# A nanobody against a Lactobacillus NUDIX protein

We start with a nanobody that rests its CDR2 and CDR3 loops on the strands and loops of a NUDIX domain-containing protein from Lactobacillus.

Target: MRARVILYCPTIKAVLLIHRINKRDYWVVPGGRAHKGETASETALREFKEELGIKLAARDLTLLYQLDQDEKQIFFKATTKLIRAPLIQGEERKRSSSTNIYHPEWVKLKDIAKINLMPPQIAARLATGDD

Starting nanobody: QVQLVESGGGLVQAGGSLRLSCAASGRTFSIKAMGWFRRAPGKEREFVATITWRYGATFYTDSVKGRFTISRDHAKNTVSLQMNSLRPEDTAVYYCAARTTYGDLDAEEGYVYWGQGTRVTVSA

The predicted pose of the binder on its target:
Amino acid sequence: MRARVILYCPTIKAVLLIHRINKRDYWVVPGGRAHKGETASETALREFKEELGIKLAARDLTLLYQLDQDEKQIFFKATTKLIRAPLIQGEERKRSSSTNIYHPEWVKLKDIAKINLMPPQIAARLATGDD
Amino acid sequence: QVQLVESGGGLVQAGGSLRLSCAASGRTFSIKAMGWFRRAPGKEREFVATITWRYGATFYTDSVKGRFTISRDHAKNTVSLQMNSLRPEDTAVYYCAARTTYGDLDAEEGYVYWGQGTRVTVSA
Repeated sequence: MRARVILYCPTIKAVLLIHRINKRDYWVVPGGRAHKGETASETALREFKEELGIKLAARDLTLLYQLDQDEKQIFFKATTKLIRAPLIQGEERKRSSSTNIYHPEWVKLKDIAKINLMPPQIAARLATGDD
Repeated sequence: QVQLVESGGGLVQAGGSLRLSCAASGRTFSIKAMGWFRRAPGKEREFVATITWRYGATFYTDSVKGRFTISRDHAKNTVSLQMNSLRPEDTAVYYCAARTTYGDLDAEEGYVYWGQGTRVTVSA
């Protein structure tokens, strides 16, 4: 199971995404795979603290989507007024290289359709404003 | 429109080196990546190398890793391919290509602008 958070900043009308380049040039919603015995919200909180240095509270997460294809993916929504450039931390910082880019960035909602956000189901929902 | 002009092809002995260059002109602000494809005699065109414009991430087909180096010059809108330790199987027409979209960087169909090609011949 994977848990992810669509972190929205209403001040700049943008969501926090990860720009990935590893033979494919694409974006993903921040998050990761659950540890054994973790709930989806525990996974999301841990991943944001460990990889982005962003502390979220479980009460601030709203379940937004579920995708049940090859692996269950849980998408939460959260809101922040904080407009800072996040720094990569943990395992993904160790993996960034000239052949494997991992870069957190704020992407305006109006620009979602212009990027390659994966999976396509989430890109479609964000592009239409179904939040 | 984007125009691409290659240079630097030629004849070289096995073990030798060549440097290909590709200059982009026109509406270059839309370029997301530039790279090289090649067509050997009797074969389909294949991916060789690409570099992304924003972060300079590089990717190579397995047969050229460690021998070829792709680089970019933002000021001149130029991409270069340094080809070292050349082998007879590297003989091909080399095409510069540019893409304006994200996605699979080794997929030929993502590249919408192409140069005329420059011939590289590697003798045994």

Numbering runs sequentially along each chain. The nanobody's CDR2 covers target Ile21 and reaches Glu105, while CDR3 pairs its backbone with target Lys23 and Asp25. All structures here are computed models, and the binding effects are predicted from them rather than measured.

## Trial 1: Y102F and G103Y

Together, Y102F and G103Y are predicted to diminish binding sharply. In CDR3, Tyr102 lies against target Asp25, Trp27 and Ile115, and Gly103 makes the backbone hydrogen bond to Asp25. The variant has no reliable placement; a ring replacing glycine may crowd that pairing.

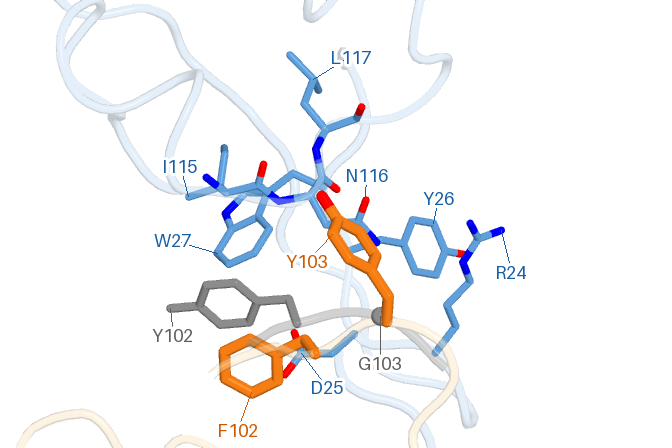
Y102F and G103Y overlaid on the earlier pose, with old side chains gray, new ones orange, and target residues including Asp25, Trp27 and Ile115 blue. The close-ups each come from a single predicted structure, whose polar contacts are dashed; a bond that most other predictions lack is treated as absent in the text.

## Trial 2: Y55D

Y55D leaves predicted binding about the same and is not kept. In CDR2, Tyr55 contacts target His19, Ile101 and His103 and hydrogen-bonds to His103 and Glu105. Aspartate touches target Ile21 instead, while binder Arg54 gains a hydrogen bond to target His19, perhaps compensating.

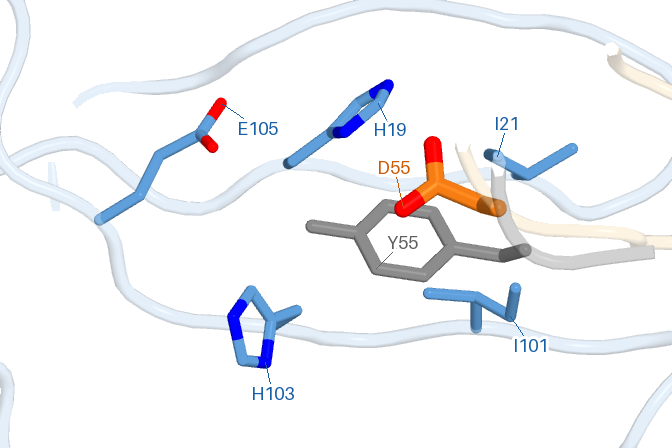
Y55D among target His19, Ile21, His103 and Glu105.

## Trial 3: K32S

K32S is predicted to boost binding, giving us a new best design so far. This CDR1 substitution removes a positive charge, but neither residue steadily touches the target, and binder Ala57 loses contact with target Ile21. The contacts do not explain the gain.

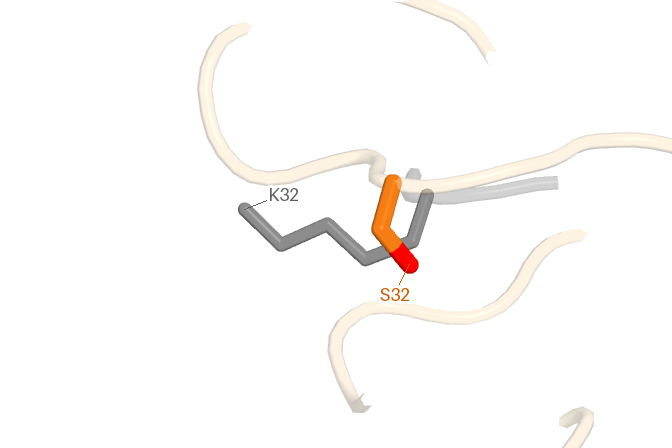
K32S, with no target residue near enough to draw.

## Trial 4: A57K and G103Y

We next pair A57K with G103Y, which is predicted to diminish binding greatly. Ala57 in CDR2 sits against target Ile101, and Gly103 pairs with target Asp25. With both enlarged, no convincing complex emerges, suggesting that at least one site lacks room.

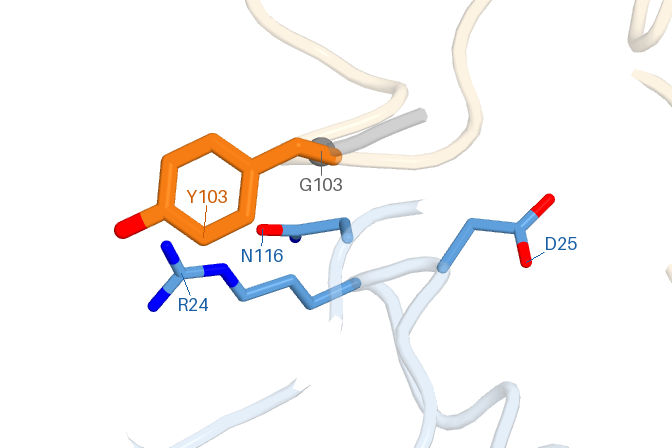
G103Y overlaid on the earlier pose, near target Arg24, Asp25 and Asn116.

## Trial 5: Y102N and G103K

Combining Y102N with G103K is predicted to diminish binding severely. The binder gives up its ring against target Trp27 and Ile115 and cannot be placed with confidence. Lysine might attract target Asp25, but any such benefit appears insufficient.

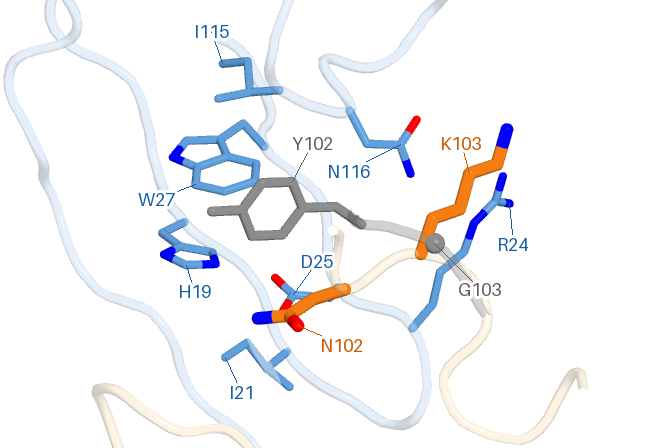
Y102N and G103K overlaid on the earlier pose, beside target Asp25, Trp27 and Ile115.

## Trial 6: F59Y and V112A

F59Y with V112A is predicted to boost binding, and both carry forward. In CDR2, Phe59 touches target Ile21, Asn22, Lys23 and Thr99; tyrosine retains only Lys23, while binder Ala57 regains target Ile21. Position 112 in CDR3 makes no steady contact either way. A hydroxyl may suit this polar loop, but we cannot separate the two substitutions.

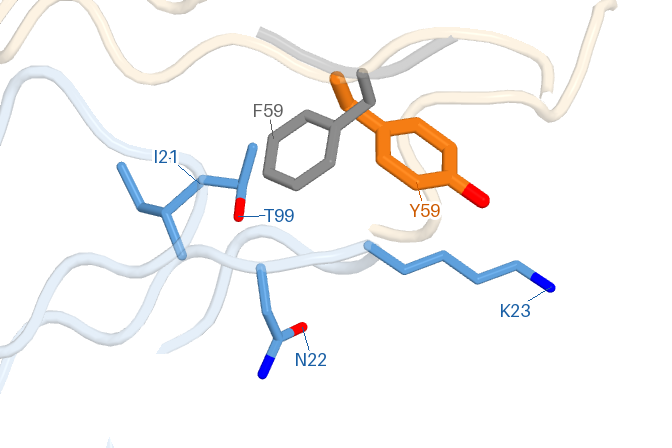
F59Y beside target Ile21, Asn22, Lys23 and Thr99.

## Trial 7: Y102F and G103F

Introducing Y102F and G103F is predicted to diminish binding steeply. The contacts with target Asp25, Trp27 and Ile115 give way to an uncertain arrangement. Crowding at binder position 103 is again plausible, though the hydroxyl lost from position 102 could also matter.

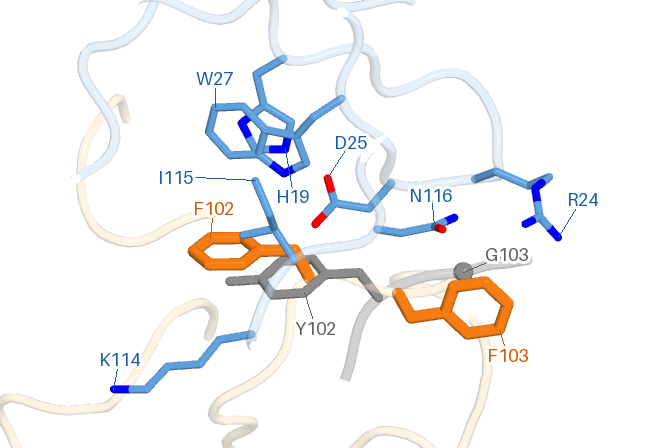
Y102F and G103F near target Asp25, Trp27 and Ile115.

## Trial 8: Y55N

On its own, Y55N is predicted to diminish binding. Like aspartate, asparagine trades tyrosine's contacts for target Ile21, and binder Arg54 gains a hydrogen bond to target His19. These matching contacts cannot tell us why aspartate fares better; its negative charge may help.

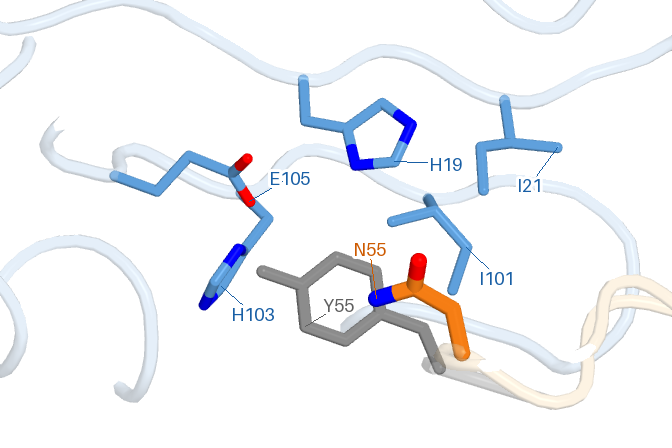
Y55N among target His19, Ile21, His103 and Glu105.

## Trial 9: Y55S

Y55S is predicted to diminish binding greatly. Tyrosine's reach to target His103 and Glu105 is gone, and no dependable pose remains. Serine may be too short even for the fallback contact that aspartate and asparagine make.

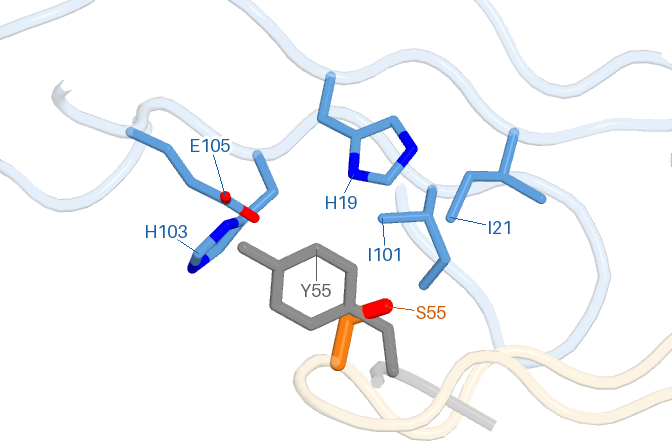
Y55S near target His19, Ile101, His103 and Glu105.

## Trial 10: Y55T and D104R

The pair Y55T and D104R is predicted to diminish binding sharply. One removes the ring against target His103; the other replaces CDR3's salt bridge to target Arg24 with a potentially repelling positive charge. Either could explain why the model finds no trustworthy fit.

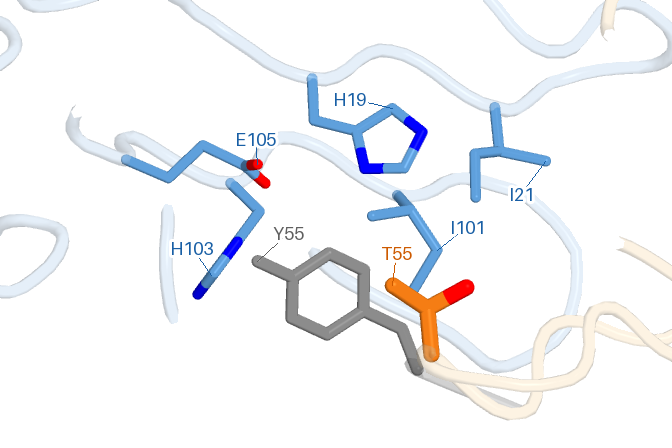
Y55T beside target His19, Ile101, His103 and Glu105.

## Trial 11: A57H and L105K

A57H plus L105K is predicted to diminish binding severely. Ala57 nestles against target Ile21 and Ile101, while Leu105 in CDR3 touches target Lys23 and Asp25 and pairs backbones with Lys23. The variant's placement is uncertain, perhaps because histidine is too bulky or the two lysines repel.

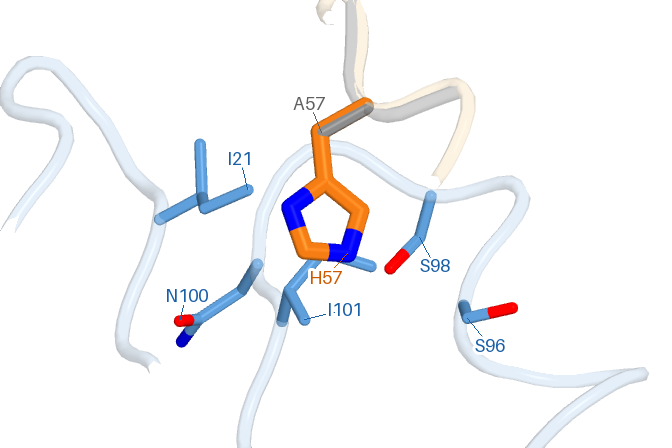
A57H overlaid on the earlier pose, near target Ile21, Ser98 and Ile101.

## Trial 12: G56D and D104Y

Together, G56D and D104Y are predicted to boost binding, and both join the best design so far. Tyr104 exchanges the salt bridge with target Arg24 for a hydrogen bond and lies against both Lys23 and Arg24, whose long side chains may suit a ring. In CDR2, Asp56 just grazes target Ser98, where glycine had no steady contact. Binder Arg54 also gains contact with target His19, while Leu105 loses target Asp25. Neither substitution earns the credit alone.

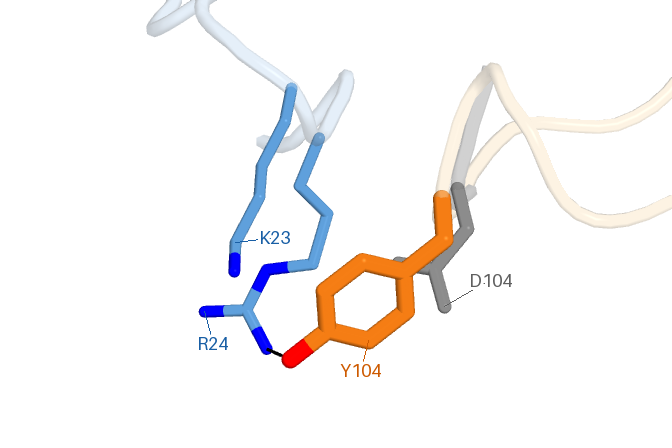
D104Y beside target Lys23 and Arg24.

## Trial 13: R54L and D106G

R54L with D106G is predicted to diminish binding greatly. Arg54 in CDR2 touches target His19 and forms a salt bridge with Glu105; Asp106 in CDR3 only brushes target Lys23. Neither replacement holds a steady contact, and the nanobody shifts, plausibly because the salt bridge anchors it.

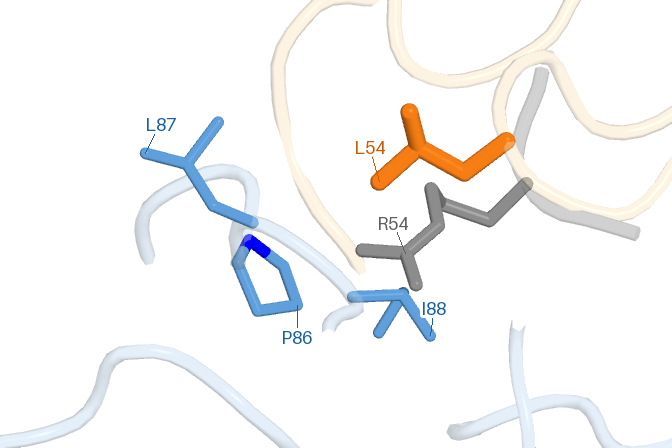
R54L with the old binder overlaid on the new pose, near target Pro86, Leu87 and Ile88.

## Trial 14: T52I and Y102G

Making both T52I and Y102G is predicted to diminish binding steeply. Thr52 in CDR2, which touches target Ile21, becomes bulkier, while the ring against target Trp27 and Ile115 disappears. No credible pose results, and either change may contribute.

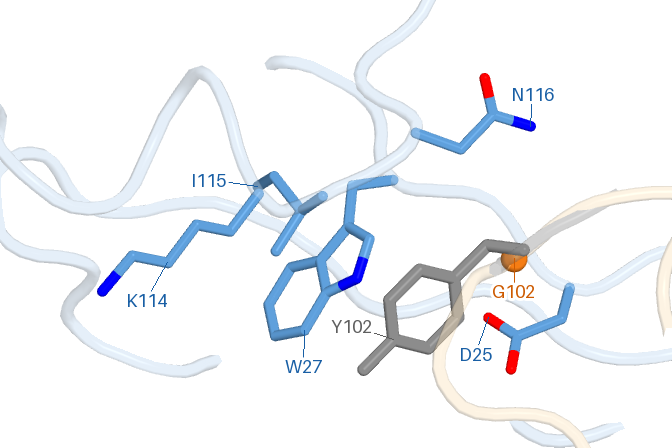
Y102G near target Asp25, Trp27 and Ile115.

## Trial 15: Y102L

Y102L alone is predicted to diminish binding sharply. With leucine replacing the ring against target Asp25, Trp27 and Ile115, the nanobody has no reliable placement. Hydrophobicity seems insufficient here; tyrosine's flat shape, its hydroxyl or both probably matter.

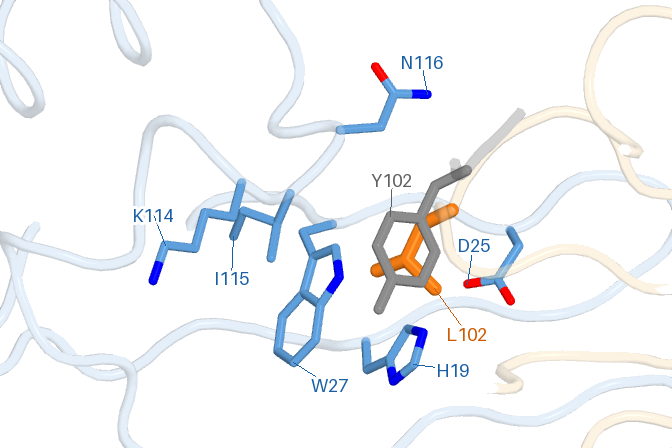
Y102L beside target Asp25, Trp27 and Ile115.

## What this target wants

The overall best comes from trial 12 and carries K32S, G56D, F59Y, D104Y and V112A. It is predicted to bind far better than the start, with moderate confidence in its interface.

Final nanobody: QVQLVESGGGLVQAGGSLRLSCAASGRTFSISAMGWFRRAPGKEREFVATITWRYDATYYTDSVKGRFTISRDHAKNTVSLQMNSLRPEDTAVYYCAARTTYGYLDAEEGYAYWGQGTRVTVSA

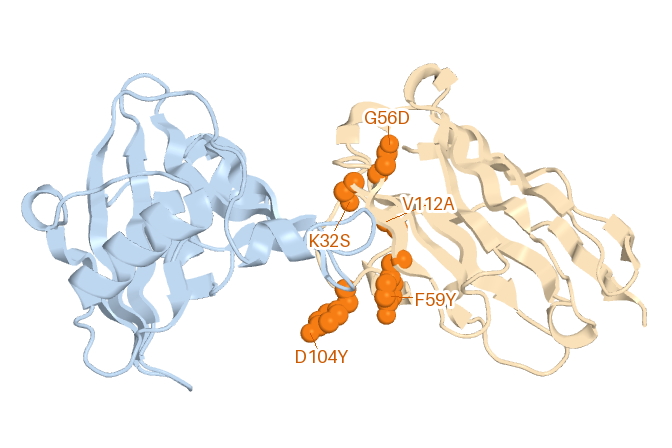
The final complex, with the target pale blue, the binder pale orange and side chains that differ from the start as orange spheres.

In CDR3, the predictions favor Tyr102 against target Trp27 and Ile115, backbone pairing through Gly103 and Leu105, and Tyr104 along target Lys23 and Arg24. In CDR2, they favor Arg54 and Tyr55 facing target His19 and Glu105, with aspartate tolerated at 55, and compact Thr52 and Ala57 against target Ile21. They also favor Ser32, and Tyr59 beside target Lys23. Support for Tyr59 comes only alongside Ala112, and for Tyr104 only alongside Asp56.

The predictions argue directly against leucine at binder position 102 and serine or asparagine at 55. More tentatively, from paired substitutions, they favor keeping positions 57 and 103 small, preserving Arg54's salt bridge, and avoiding positive charge at 104 and 105.